Shaping a nanobody for the CinA C-terminal domain

How does a nanobody hold a surface where acidic side chains crowd around leucines, a proline and exposed backbone? It has to cover the greasy parts while leaving the polar groups with partners or access to water. That is the problem at this site on a CinA C-terminal domain-containing protein from Pseudomonadota.

Target: MQSVEQVVSFLEKYQLSLVTAESCTGGMMASLLAGVPGCGAVLDRGYVAYSPEAKQQCLGVDPGTIARYGLTSEEVAREMALGALDNSEANVALANTGLAEAEGEMDGLVCFACAMLMDGEPWVVSEHLRFDGERNQVREAAARHGLLQLPYYYERLRQAVAAKLPIEAAGG

Starting nanobody: EVQLVESGGGLVQAGGSLRLSCAASGSIASFFVVGWYRQAPGKQRVVVASIRRGGKIYYSNSVKGRFTISRDNAKNTVYLQMNSLKPEDTAVYYCWLFKTVDDSYWGQGTQVTVSS

This is the structural model for those sequences.
Amino acid sequence: MQSVEQVVSFLEKYQLSLVTAESCTGGMMASLLAGVPGCGAVLDRGYVAYSPEAKQQCLGVDPGTIARYGLTSEEVAREMALGALDNSEANVALANTGLAEAEGEMDGLVCFACAMLMDGEPWVVSEHLRFDGERNQVREAAARHGLLQLPYYYERLRQAVAAKLPIEAAGG
Amino acid sequence: EVQLVESGGGLVQAGGSLRLSCAASGSIASFFVVGWYRQAPGKQRVVVASIRRGGKIYYSNSVKGRFTISRDNAKNTVYLQMNSLKPEDTAVYYCWLFKTVDDSYWGQGTQVTVSS
Repeated sequence: MQSVEQVVSFLEKYQLSLVTAESCTGGMMASLLAGVPGCGAVLDRGYVAYSPEAKQQCLGVDPGTIARYGLTSEEVAREMALGALDNSEANVALANTGLAEAEGEMDGLVCFACAMLMDGEPWVVSEHLRFDGERNQVREAAARHGLLQLPYYYERLRQAVAAKLPIEAAGG
Repeated sequence: EVQLVESGGGLVQAGGSLRLSCAASGSIASFFVVGWYRQAPGKQRVVVASIRRGGKIYYSNSVKGRFTISRDNAKNTVYLQMNSLKPEDTAVYYCWLFKTVDDSYWGQGTQVTVSS
């Protein structure tokens, strides 16, 4: 997917209503979508949640997850996406949490998650990437990456659902 | 770690009712989805009903109108009221609690057998 306009067309084609949940990108994923004519058919709402308290209160992120894995983790991104779904009328959620500027290996690290419900079952995919550049260059690149990857995340989710993967027995 | 204990299964005649309970050893209020699955002999485990943390409820088409899911967060318990039972409802019923991808729990199951 090469443009945000194509992402909007993709969402329309598959009858998807998107909710976003963003930390360091500051609402830029939602803003990029809103810049495309016709986005009102595909964008339900967006959440911006920087602080741990905001992630907990607005999106239901578990404090234990934050304590165990840190704010910049795929685990927190997954819960942000699930929480956004729970608090919206959307059928697909896209979340990120990241450090646009930090010391060492954490510098420019952004975690992404995409979630949807199919027949009452939650399905989630996630990844992380490191982005080069100044703080705002990282924020812009991460927001575009999340949106442009949405068709790929959706296809991974659809393939998992179609395979009807066995549900593990309790106690693993 | 959360342990789940299902109860309320058994043998019942077609048209009868059963109420399943799933008691959790810890808090369930924060879990994204709580629900019931069933597995008939030789078939895959499938969703029967679920409740999202925000309150929205899902029922599979085969049970809609006959089954009612509920939960009591104060008692850490999930219920499935099963009315107008049919032989096709015969299965092992599993309680399932989903917090996130890496943190979900299954009960050991309770048998429901519906005779004609």

All structures and binding changes here are computed, not measured. Numbering runs sequentially along each chain, without an antibody scheme. Each round makes substitutions in the working design, the best binder so far, and is compared with it.

1. What's the binding verdict on F32I? Prediction: unfavorable, with much weaker binding. In the binder's CDR1, Phe32 lies against the target's Leu82, Asp86, Leu117 and Pro122, whereas isoleucine reaches only Asp86. The smaller, branched side chain apparently cannot span this hydrophobic patch. Phe32 stays.

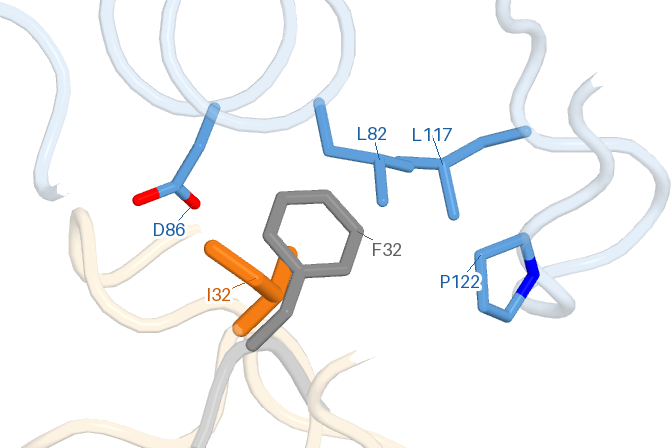
F32I beside target Leu82, Asp86, Leu117 and Pro122, with the old side chain gray, the new one orange and target residues blue. Only one of the repeated predictions is pictured each time, with dashes for its possible hydrogen bonds; the discussion ignores those that don't recur across predictions.

2. Would S50T/R53Q/Y58F, all in CDR2, tighten or loosen the grip? Prediction: loosen it. Arg53 forms a salt bridge with the target's Asp86 and a hydrogen bond to its Gly60 backbone, while neutral glutamine only grazes them. Thr50 and Phe58 preserve their predecessors' contacts, so Gln53 is the likeliest cause, though it is not tested alone. The set is dropped.

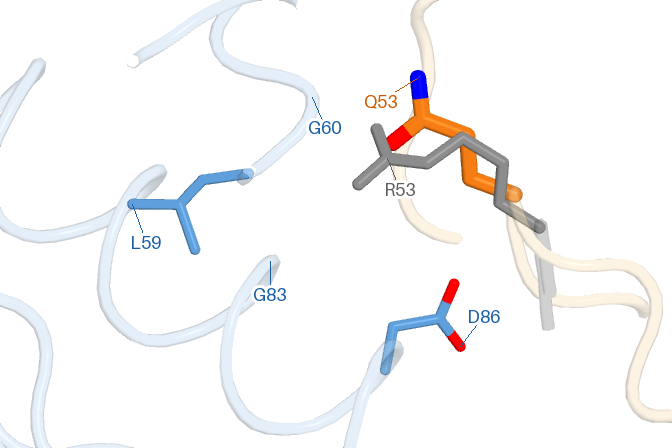
R53Q near target Gly60 and Asp86.

3. Would V33F/R52Y/Y58F be a step backward? Prediction: yes, binding worsens. Phe33 extends valine's contact with target Pro122 to Gly120 and Glu121. Tyr52 keeps arginine's contact with Leu117, adds Pro122 and bonds to the Gly120 backbone, while Phe58 packs as before. However, the binder shifts, and its Lys56 loses a salt bridge to target Glu89. Two new rings may crowd the same spot. None is kept.

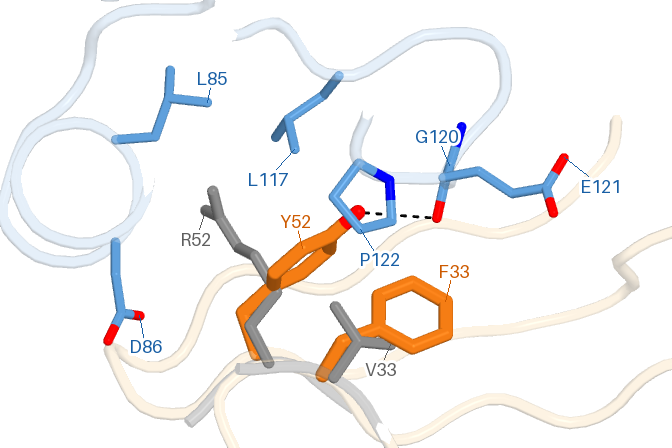
R52Y and V33F around target Leu117, Gly120, Glu121 and Pro122.

4. Is R52L/G54P/Y58W harmful or helpful to the complex? Prediction: harmful. Leu52 still touches target Leu117 and adds Asp86, and Trp58 covers Asp119 and Gly120 as tyrosine does. Proline has no backbone NH, which may be why Gly54's hydrogen bond to target Asp86 disappears. The binder's Lys56 salt bridge goes too, and the working design stands.

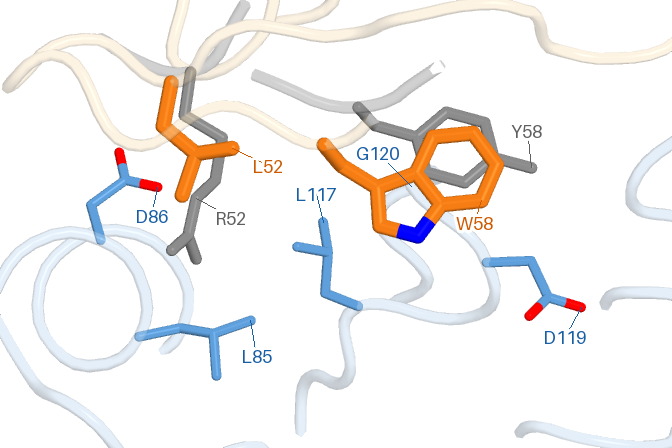
R52L and Y58W near target Asp86, Leu117, Asp119 and Gly120.

5. Does S50G/G54K/Y58A make the nanobody bind better? Prediction: no, it binds far worse. Gly50 loses serine's hydrogen bond to the target's Gly120 backbone, and Ala58 gives up nearly all of the ring's packing on Asp119 and Gly120. Lys54 trades the backbone bond to target Asp86 for a bond to Asn87. Uncovering the Gly120 loop plausibly explains much of the loss, and all three are discarded.

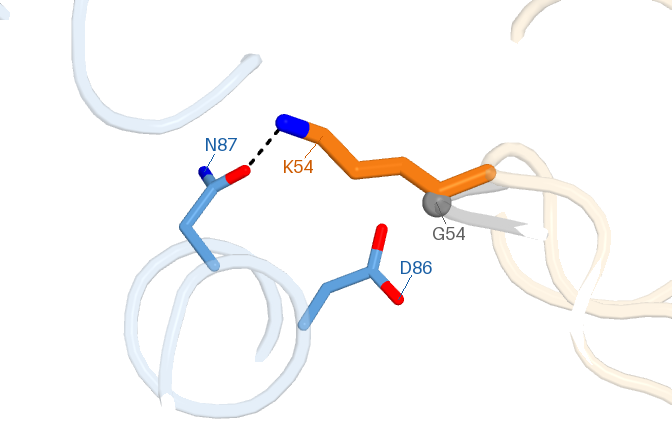
G54K beside target Asp86 and Asn87.

6. What's the verdict on S50G/G54K/D102W? Prediction: unfavorable, with weaker binding. Gly50 and Lys54 behave much as before. In CDR3, Asp102 pairs with target Arg78 while sitting near the like-charged Glu75; tryptophan removes that repulsion but sacrifices the salt bridge and hardly reaches Arg78. The loss is smaller than in round 5, hinting that keeping Tyr58 matters. Nothing carries forward.

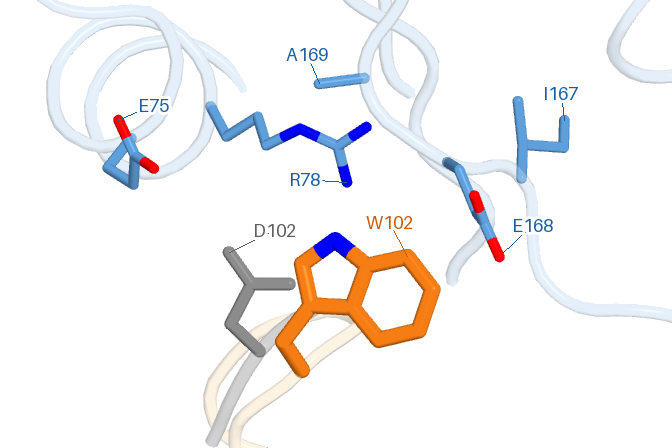
D102W near target Glu75 and Arg78.

7. Would F98M tighten or loosen the grip? Prediction: loosen it. Phe98 in CDR3 rests on the target's Leu82 and Pro122. Methionine merely brushes Leu82, and the binder changes position. Both side chains are hydrophobic, so the ring's broad, rigid shape seems to be what counts. Phe98 remains.

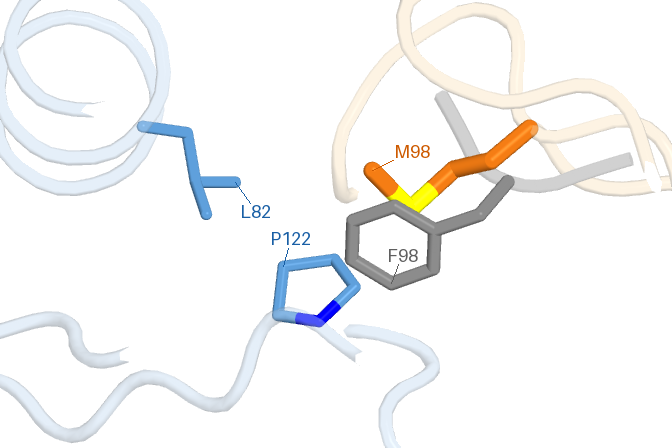
F98M beside target Leu82 and Pro122.

8. Would Y58R set this binder back? Prediction: yes, binding worsens sharply. Tyr58 lies against target Asp119 and Gly120. Arginine might seem a natural partner for the aspartate, but the variant has no reliably modelled binding position, so its contacts cannot explain the result. Tyr58 is retained.

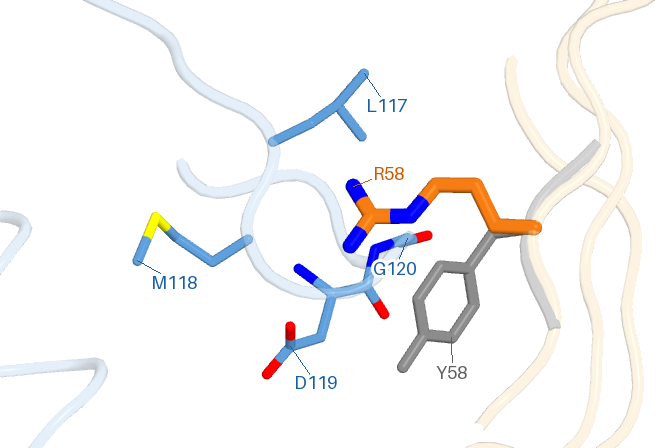
Y58R, laid onto the earlier design's pose, near target Asp119 and Gly120.

9. Is G54S harmful or helpful? Prediction: helpful. Serine keeps glycine's backbone hydrogen bond to target Asp86 and adds another bond and some packing there, although the binder's Arg53 loses its bond to target Gly60. A small hydroxyl group appears to suit this carboxylate, adding a partner while preserving the backbone bond that proline and lysine lose. G54S enters the working design.

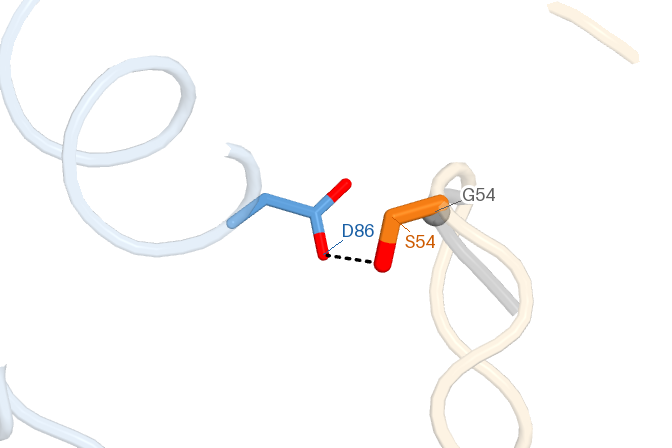
G54S next to target Asp86.

10. Does S30H/V33F/T100D improve binding? Prediction: yes, binding goes up. His30 reaches target Asp62, where serine has no stable contact, and Phe33 adds Leu117 to valine's Pro122 contact. Thr100 only skims the target, but Asp100 forms a salt bridge with its Arg78, despite nearby Glu79. The binder shifts, moving its Phe32 off target Leu117 and Pro122 and onto Gly60, Glu79 and Gly83. V33F also appears in round 3's weaker design, so its setting may matter. All three are kept, with no way to divide the credit.

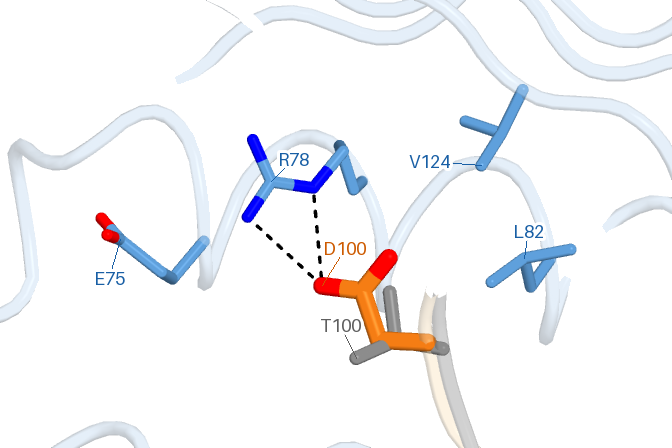
T100D among target Glu75, Arg78 and Leu82.

11. What's the binding verdict on K56V/Y58F/K99I? Prediction: unfavorable, with much weaker binding. Val56 touches target Glu89 but cannot keep lysine's salt bridge. Ile99 loses both the bridge to target Asp62 and the contact with Glu79. Phe58 still packs but lacks the bond that Tyr58 now makes to the Asp119 backbone. The binder moves, and its Ser54 loses bonds to Asp86. Removing two positive charges from an acidic interface is probably costly. The set is dropped.

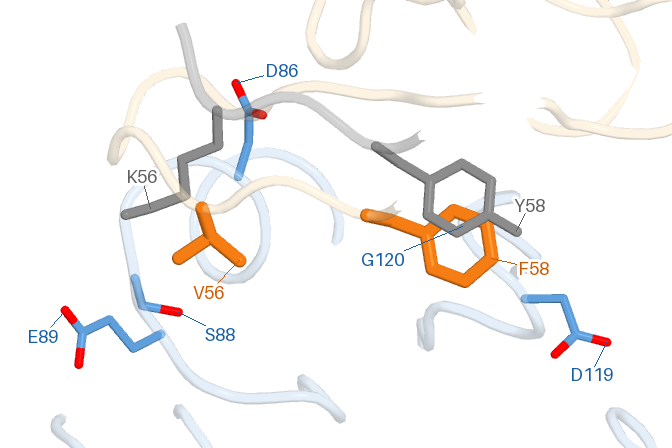
Y58F and K56V near target Glu89, Asp119 and Gly120.

12. Would R52K tighten or loosen the grip? Prediction: neither, likely. Arg52 now bonds to the target's Leu85 backbone and rests against Asp86. Lysine does both and adds a bond to the Ser88 backbone. Either long, positive side chain seems able to serve these backbone oxygens, and the working design keeps arginine.

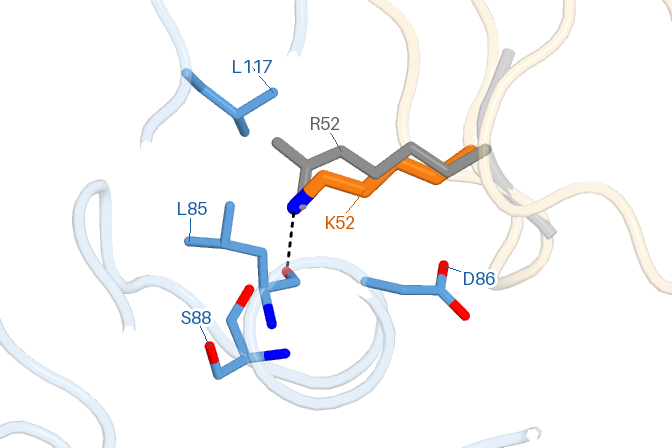
R52K near target Leu85, Asp86 and Ser88.

13. Would S50P be a step backward? Prediction: no, more like standing still. Proline exchanges serine's hydrogen bond to the target's Gly120 backbone for packing against that residue. The bond therefore looks dispensable, perhaps provided something fills the space. Ser50 stays.

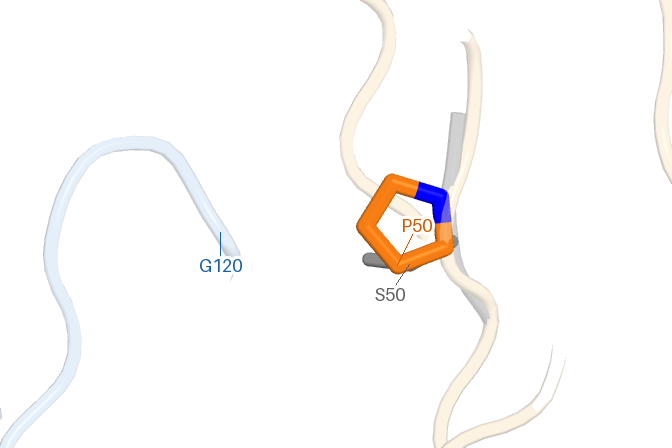
S50P beside target Gly120.

14. Is F32S/W96V/D100Q harmful or helpful? Prediction: very harmful. Ser32 loses the ring's whole footprint, including target Leu82 and Gly83, and Val96 falls short of the Pro122 that tryptophan touches. Gln100 contacts target Glu79 but gives up aspartate's bridge to Arg78. The binder shifts. The Phe32 loss echoes round 1, though any of the three may contribute. None is adopted.

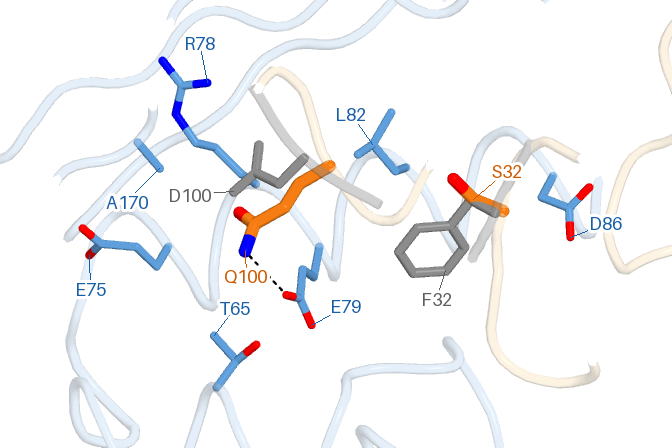
D100Q and F32S near target Arg78, Glu79, Leu82 and Asp86.

15. Does H30Y/R52K/I57A make the nanobody bind better? Prediction: yes, binding improves. His30 touches only target Asp62, while the longer tyrosine lies along Val61, Asp62 and Pro63 and hydrogen-bonds to Gln56. Lys52 repeats its round 12 contacts, and neither isoleucine nor alanine at 57 steadily touches the target. The binder's Asp102 loses its bridge to target Arg78. Since R52K alone changes little, Tyr30 is the likeliest source of the gain, though an indirect effect of Ala57 is possible. All three are kept.

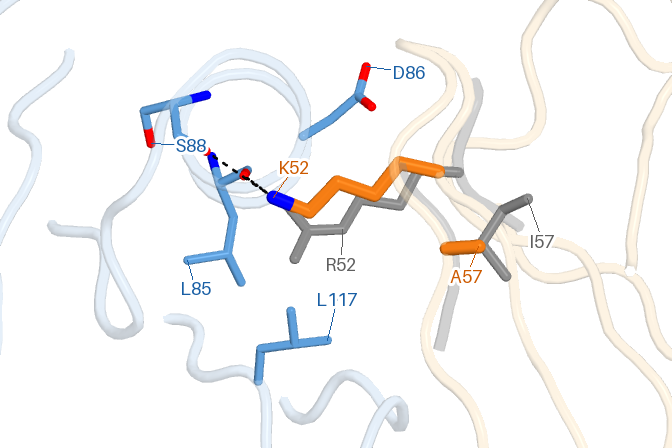
R52K and I57A with target Leu85, Asp86 and Ser88.

The best design overall is that of round 15, carrying S30Y/V33F/R52K/G54S/I57A/T100D. It has a confidently modelled interface and is predicted to bind far better than the start.

Final nanobody: EVQLVESGGGLVQAGGSLRLSCAASGSIAYFFFVGWYRQAPGKQRVVVASIKRSGKAYYSNSVKGRFTISRDNAKNTVYLQMNSLKPEDTAVYYCWLFKDVDDSYWGQGTQVTVSS

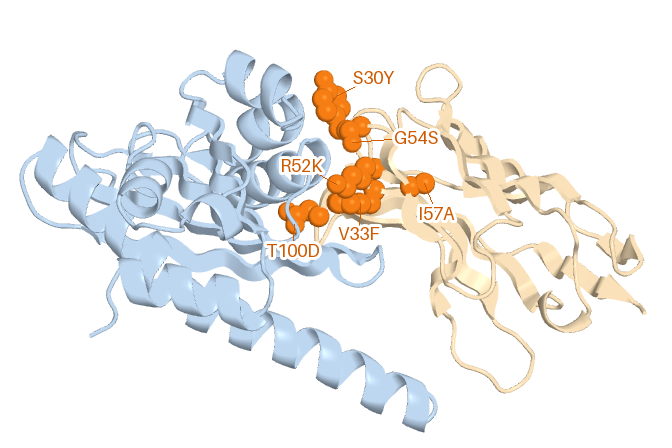
The whole final complex, with the target pale blue, the binder pale orange and side chains that differ from the start as orange spheres.

What does this target want from a binder? The predictions favor an aromatic center: binder Phe32 and Phe98 on target Leu82, with Phe33, Trp96 and Phe98 around target Pro122, and Tyr58 against the Asp119–Gly120 loop. They also favor a small hydrogen-bonding serine at 54 for target Asp86. Less directly, they support a tyrosine at 30 reaching target Gln56 and Pro63.

Around the rim, the favored designs match charges, with binder Lys56 facing target Glu89, Lys99 facing Asp62 and Asp100 facing Arg78, though these are only tested in combinations. Position 52 accepts arginine or lysine, and position 50 serine or proline. The predictions argue against replacing the rings at 32, 58 or 98 with non-aromatic side chains, putting proline or lysine at 54, or stripping the positive charges that face the target's acids.